Side-chain swaps in a minibinder against an N-acetyltransferase domain-containing protein

The starting design was an 83-residue helical minibinder, modelled against the N-terminal helix and neighbouring surface of an N-acetyltransferase domain-containing protein. All structures were predicted, and every binding outcome was computed from their interfaces rather than measured.

Target sequence: MQRLLATLDRLPMDSHPTPALCTERLLLRPLELADADAIQQLFPQWEVVRYLNALVPWPYPADGALSFLRDMALPAMARGTQWHWTLRLRSNPGQMIGSISLMDEADNNRGFWLAPPWQGQGYMSEACKVVDHYWFEVLQRPLMRVPKAAPNQGSRRISERAGMRLIRSEDGEFVSGRFPVDIWEITREQWRRLR

Starting binder sequence: SLTPEELKEKLLSYSALGDDEELKKIIKAMDDNPEYDWAKASAESLIAMYDYFERQGEYEYSDTVFTIMVRNGYAGNIVEKIR

Predicted starting complex, target first:
Amino acid sequence: MQRLLATLDRLPMDSHPTPALCTERLLLRPLELADADAIQQLFPQWEVVRYLNALVPWPYPADGALSFLRDMALPAMARGTQWHWTLRLRSNPGQMIGSISLMDEADNNRGFWLAPPWQGQGYMSEACKVVDHYWFEVLQRPLMRVPKAAPNQGSRRISERAGMRLIRSEDGEFVSGRFPVDIWEITREQWRRLR
Amino acid sequence: SLTPEELKEKLLSYSALGDDEELKKIIKAMDDNPEYDWAKASAESLIAMYDYFERQGEYEYSDTVFTIMVRNGYAGNIVEKIR
């Protein structure tokens, strides 16, 4: 495989802070301001938000998606401290189905949501595989920690299948109420062994 | 003997079948063919090879394929088409 390995020497450096990514079924497209309307229509659903951090306003403001993009997500992407992707099926890439993000934060390195019609089909686990690869091999971060509301079984199953371990539980506040927040962790070394 | 397009077609066919023995042979033939340019590999080819190398535990090769995907901008070309 000598020619494959030598190919990197001939490729230009990508200057975009958040690259587009692909999987078998998904396109992960960097978040843009134009995504505000799709987020405003898809994100503010109880099944999507009820186990998210209480900082998500509920009822969701009419300008909630635009404010998030303009004031938080896009500036953080420009600073190189957060990476945000929209999720789309490659078979229908014009339709946003959810989002996945990476953040340089102490106990919150990856977050995601998926609109209800696309849940339960393995899409988020598929997205996590390439996003975790980016985190550990391209960004070379030493570990990943994710906070999960203790009753959120779907998100818990994603963490368990990835080989993450529960390292701490503490009091948490979520859109649907107060629950323990479970902090899950996997190190780069553990991830490399389990890949 | 096979052209780059014929190699791509075989790669994608064997990937769909999950035939790792034939995938190994076709990927080797792609690397041995001076007309095949990994830097211009399609997104479908890169995904298929990434998944194959990950299943085989060939992490040097899967990391290289992933980096090609990130640097090549091919996924960005798909994004341009949907705009």

The binder's fourth helix supplied much of the interface, lying against target Leu4, Leu5, Leu8 and Leu11 and reaching a second target helix around His133. The end of its second helix and the following loop met target Met1 to Leu4, while its tail ran past target Ala20 and Leu21.

The first step combined Arg71Tyr and Glu80Phe. Binder Arg71, in the fourth helix, had touched target Leu11, and Glu80, in the tail, had no stable partner. Predicted affinity rose sharply, and the variant became the running best. In a shifted pose, Tyr71 met target Leu11, Pro12 and His16, while Phe80 lay against target Val130 and His133 and formed a backbone hydrogen bond with Cys22. Both rings probably covered nonpolar surface better than the charged residues had, although their contributions were not separated.

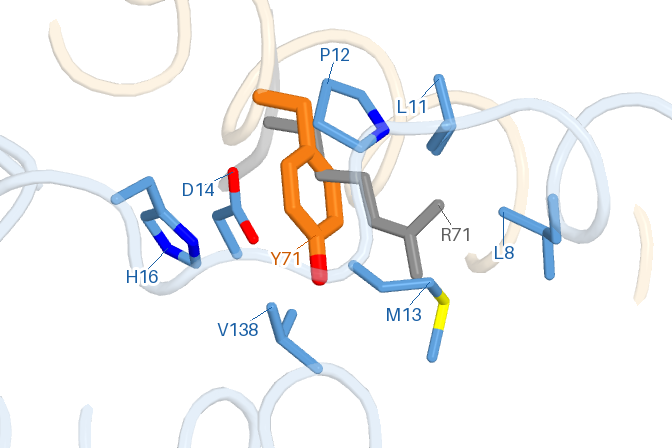
Arg71Tyr near target Leu11, Pro12 and His16, with the old side chain in gray, the new one in orange and target residues in blue. Each close-up shows one of several predicted models, with close polar atoms joined by dashes; the description keeps to bonds found in a majority of the models.

Val70Leu lengthened a fourth-helix side chain that had contacted target His16, Pro19 and Val138. A large fall in predicted affinity followed, so valine stayed. Leucine touched target Tyr134 in place of His16, and the backbone hydrogen bond between binder Gly76 and target Ala20 disappeared. The site may have been too tight to take an extra carbon without displacing the tail.

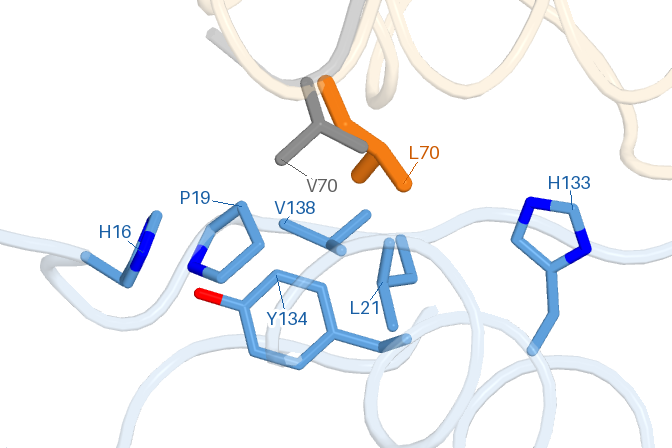
Val70Leu among target His16, Pro19, Tyr134 and Val138.

The next step paired Pro34Trp with Phe80His. Binder Pro34, in the loop after the second helix, had hydrogen-bonded through its backbone to target Arg3, and Phe80 had rested on target Val130 and His133. Predicted affinity fell far below that of the running best. The variant could not be placed reliably on the target, leaving its contacts and the role of each swap unknown.

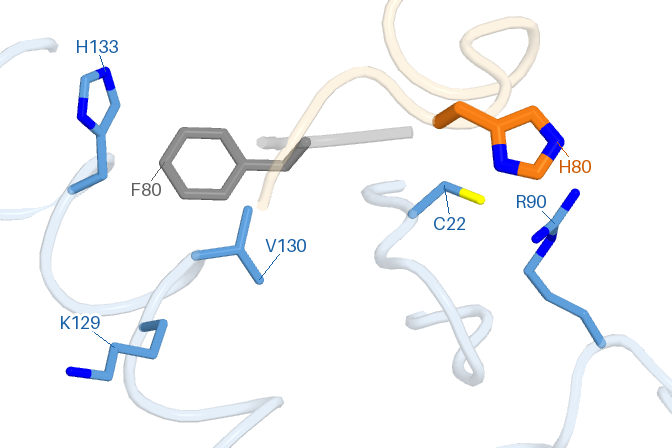
Phe80His near target Cys22, Val130 and His133, with the variant laid onto the earlier design's pose.

Trp38Tyr altered a binder loop residue that had touched target Met1, Arg3, Leu4 and Thr7. Predicted affinity rose, and the swap was carried forward into the running best. Tyrosine kept all of these partners except Met1, which binder Phe53 now reached. The smaller ring may have let the target's N-terminus settle more closely against the binder.

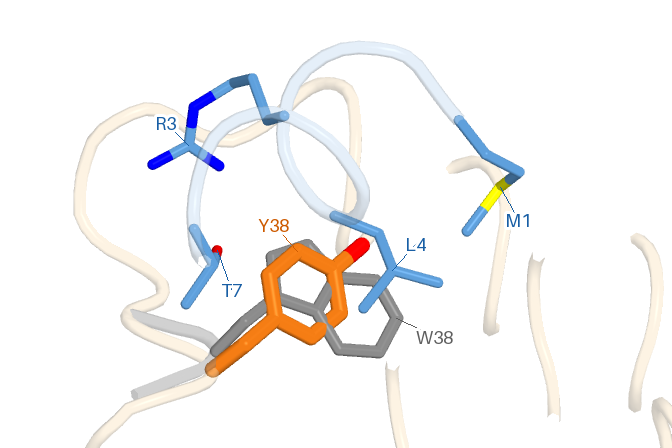
Trp38Tyr beside target Met1, Arg3, Leu4 and Thr7.

Pro34Ala and Ile78Asn were then tried together. The proline's backbone had bonded to target Arg3, while the isoleucine, in the binder's tail, had only grazed target Cys22. The pair brought a steep fall in predicted affinity and gave no dependable binding pose. A looser loop or a less hydrophobic tail could have been responsible.

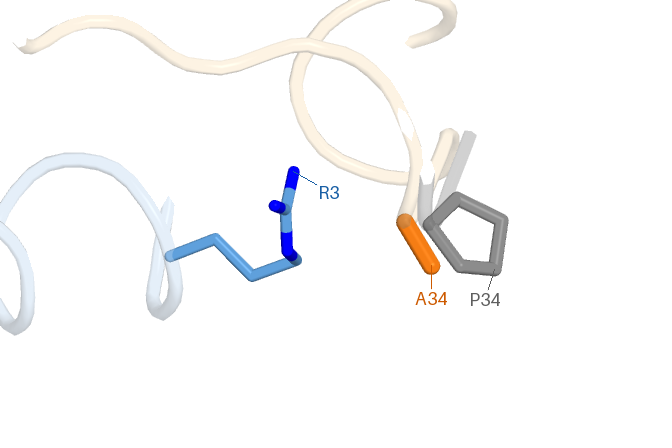
Pro34Ala next to target Arg3.

In the binder's second helix, Ile27Phe replaced a side chain that had leaned on target Met1. Predicted affinity was essentially unchanged, and the running best kept isoleucine. Phenylalanine also touched Met1, and the backbone of binder Met30 gained a hydrogen bond to target Arg3. Either hydrophobic residue appeared adequate here.

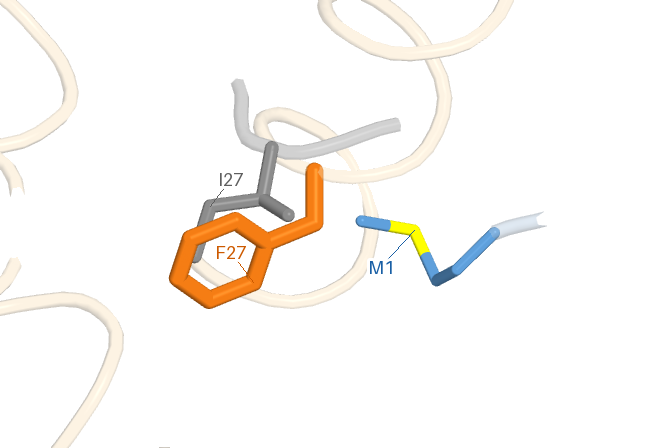
Ile27Phe beside target Met1.

Ile78Glu and Phe80His both changed the tail, where the isoleucine had brushed target Cys22 and the phenylalanine had covered target Val130 and His133. Predicted affinity fell heavily. No trustworthy pose emerged, so the loss of hydrophobic character at both positions was only a plausible cause.

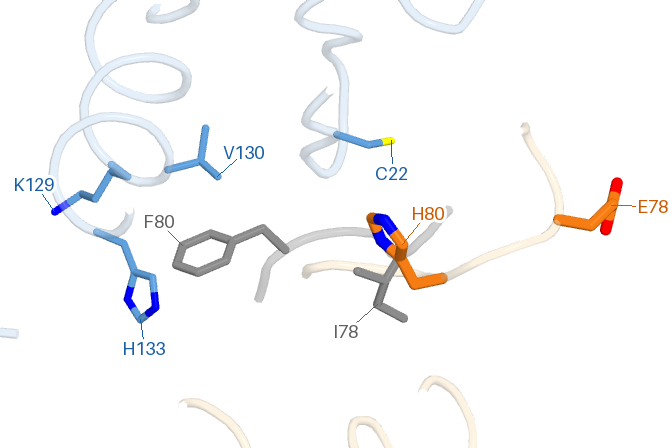
Ile78Glu and Phe80His near target Cys22, Val130 and His133, with the variant superimposed on the earlier design's pose.

Another step joined Tyr61Ile to Ile78Trp. Binder Tyr61, in the fourth helix, had contacted target Met1, Leu4 and Leu5, whereas Ile78 had scarcely reached target Cys22. The result was a large drop in predicted affinity. Ile61 no longer touched Leu5, and Trp78 made little contact despite its size. Reduced coverage of the target helix or awkward bulk in the tail may have outweighed the hydrogen bonds gained elsewhere.

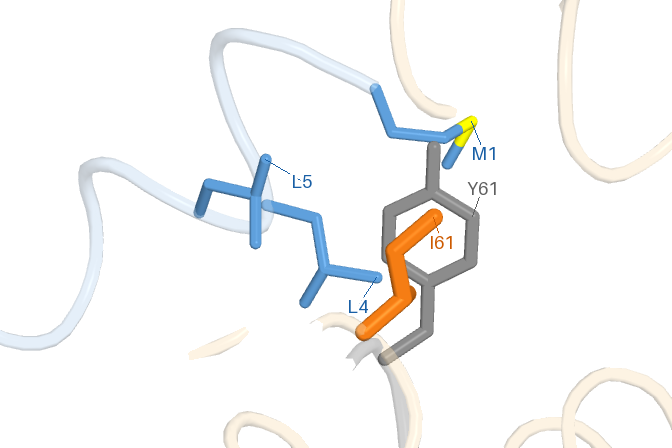
Tyr61Ile facing target Met1, Leu4 and Leu5.

Val65Trp enlarged a fourth-helix residue that had sat against target Leu4. Predicted affinity again fell sharply. Tryptophan still touched only Leu4, while binder Phe53 lost that contact and binder Val70 lost target Tyr134. Although new hydrogen bonds appeared elsewhere, the large ring probably crowded its neighbours out of position.

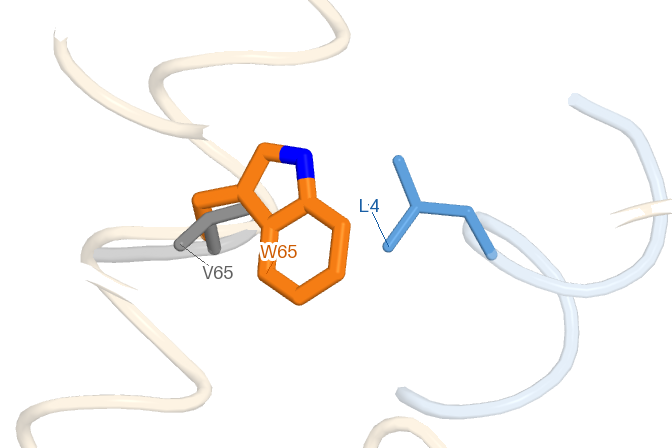
Val65Trp against target Leu4.

Val79Arg and Phe80Ser changed adjacent tail residues, the first of which had touched target Thr23 and the second target Cys22, Val130 and His133. Together they sent predicted affinity far down. Both new residues merely skimmed target Glu24, and the tail's backbone hydrogen bonds to target Ala20 and Cys22 were gone. This suggested that the more polar tail had lifted from its site.

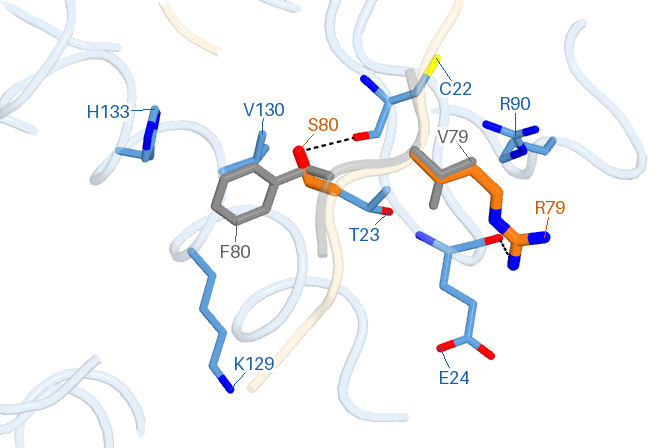
Val79Arg and Phe80Ser with target Cys22, Thr23, Glu24, Val130 and His133.

Phe80Met, made alone, replaced the ring that had lain on target Val130 and His133. Predicted affinity fell by a wide margin. Methionine kept both partners and the backbone bond to target Cys22, so the contacts did not explain the loss. A flat, rigid ring may have fitted this surface better than a flexible chain.

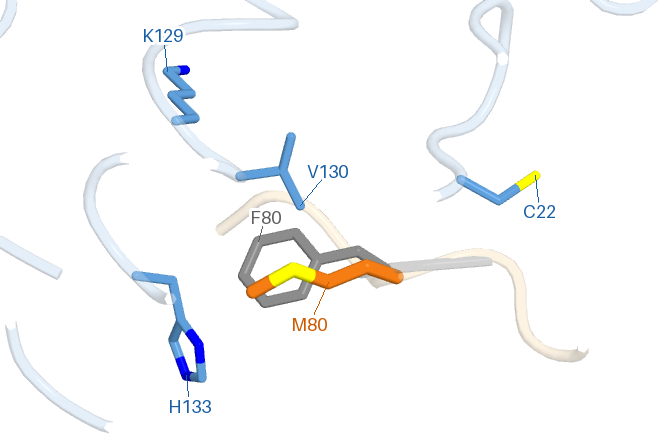
Phe80Met near target Cys22, Lys129, Val130 and His133.

Asp63Glu was next combined with Phe80Ser. Binder Asp63, in the fourth helix, had touched target His133 and formed a salt bridge with Arg195, close to the like-charged Glu137. Binder Phe80 had contacted target Val130 and His133. The fall in predicted affinity was large, and the pose was uncertain. Because losing the phenylalanine had been costly on its own, the step revealed little about Glu63.

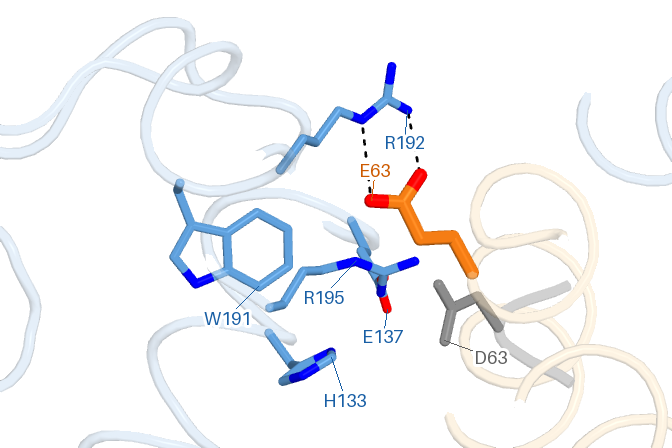
Asp63Glu among target His133, Glu137 and Arg195.

Tyr38Leu with Phe80His exchanged two binder rings, one against target Arg3, Leu4 and Thr7 and the other against target Val130 and His133. Predicted affinity dropped steeply, and no clear arrangement of the complex was obtained. Every variant carrying His80 had behaved this way, so the effect of leucine could not be judged.

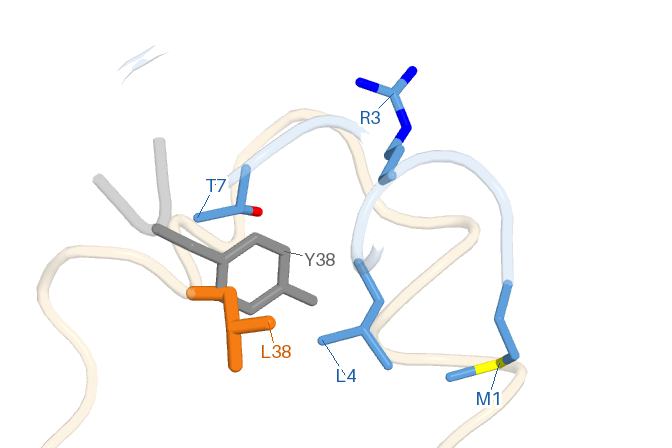
Tyr38Leu beside target Met1, Arg3, Leu4 and Thr7.

Tyr71Gln was paired with Ile78Asn. The tyrosine had spanned target Leu11, Pro12 and His16, and the isoleucine had lightly touched target Cys22. Here too predicted affinity fell greatly, without a reliable pose to inspect. Loss of the ring was one possible cause, but Ile78 might also have helped to shape the binder's own tail.

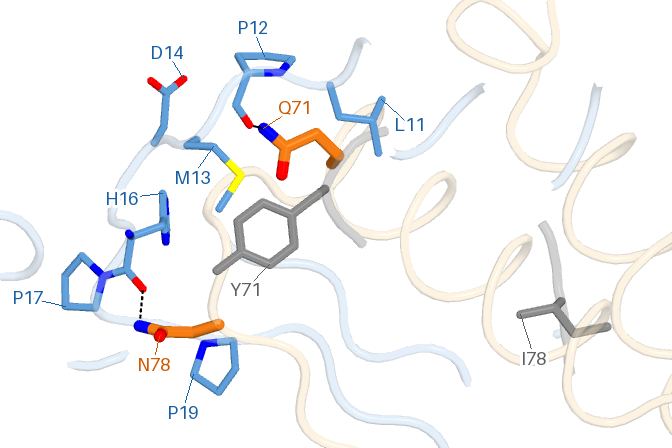
Tyr71Gln and Ile78Asn with target Leu11, Pro12, His16 and Pro19.

A further step made Asp31Ile and Ala39Gln. Binder Asp31, in the second helix, had touched target Met1 and Arg3 and hydrogen-bonded to the backbone of Gln2, Arg3 and Leu4. Binder Ala39, in the following loop, had lain just within reach of target Thr7, Arg10 and Leu11. Predicted affinity fell. Ile31 touched target Met1 and Leu4, and Gln39 met target Leu11, but the aspartate's side-chain hydrogen bonds were lost, as was the salt bridge from binder Asp37 to target Arg10. Aspartate had probably capped the start of the target helix, which isoleucine cannot do, though neither swap was tested alone.

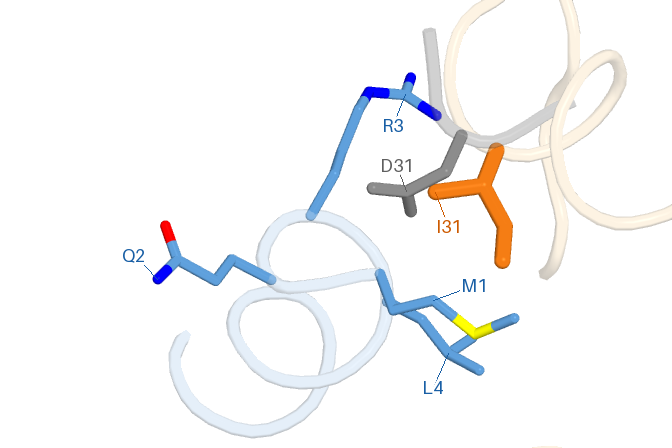
Asp31Ile beside target Met1, Gln2, Arg3 and Leu4.

The best design overall carried Trp38Tyr, Arg71Tyr and Glu80Phe, and its predicted affinity stood far above that of the start, with a confidently modelled interface.

Final binder sequence: SLTPEELKEKLLSYSALGDDEELKKIIKAMDDNPEYDYAKASAESLIAMYDYFERQGEYEYSDTVFTIMVYNGYAGNIVFKIR

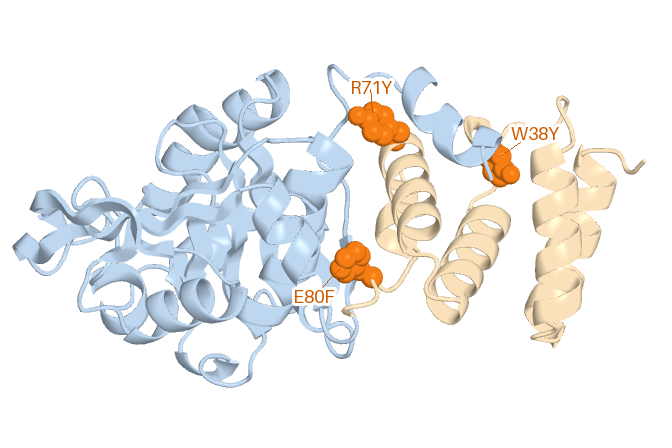
The final complex, with the target in pale blue, the binder in pale orange and the side chains changed by Trp38Tyr, Arg71Tyr and Glu80Phe as orange spheres.

For this target, the predictions favored aromatic residues at three binder positions: phenylalanine at 80 against target Val130 and His133, tyrosine at 71 against target Leu11, Pro12 and His16, and tyrosine rather than tryptophan at 38 beside the N-terminal helix. Single swaps supported positions 38 and 80, whereas 71 was only changed in pairs. The predictions also favored compact valines at binder positions 65 and 70 and accepted either isoleucine or phenylalanine at 27. Paired swaps argued, less firmly, for keeping the binder's helix-capping Asp31, along with Pro34, Tyr61 and Ile78. The changes to avoid were added bulk at the two valines, polar replacements in the hydrophobic stretch of the tail, and loss of the phenyl ring at 80, even to methionine.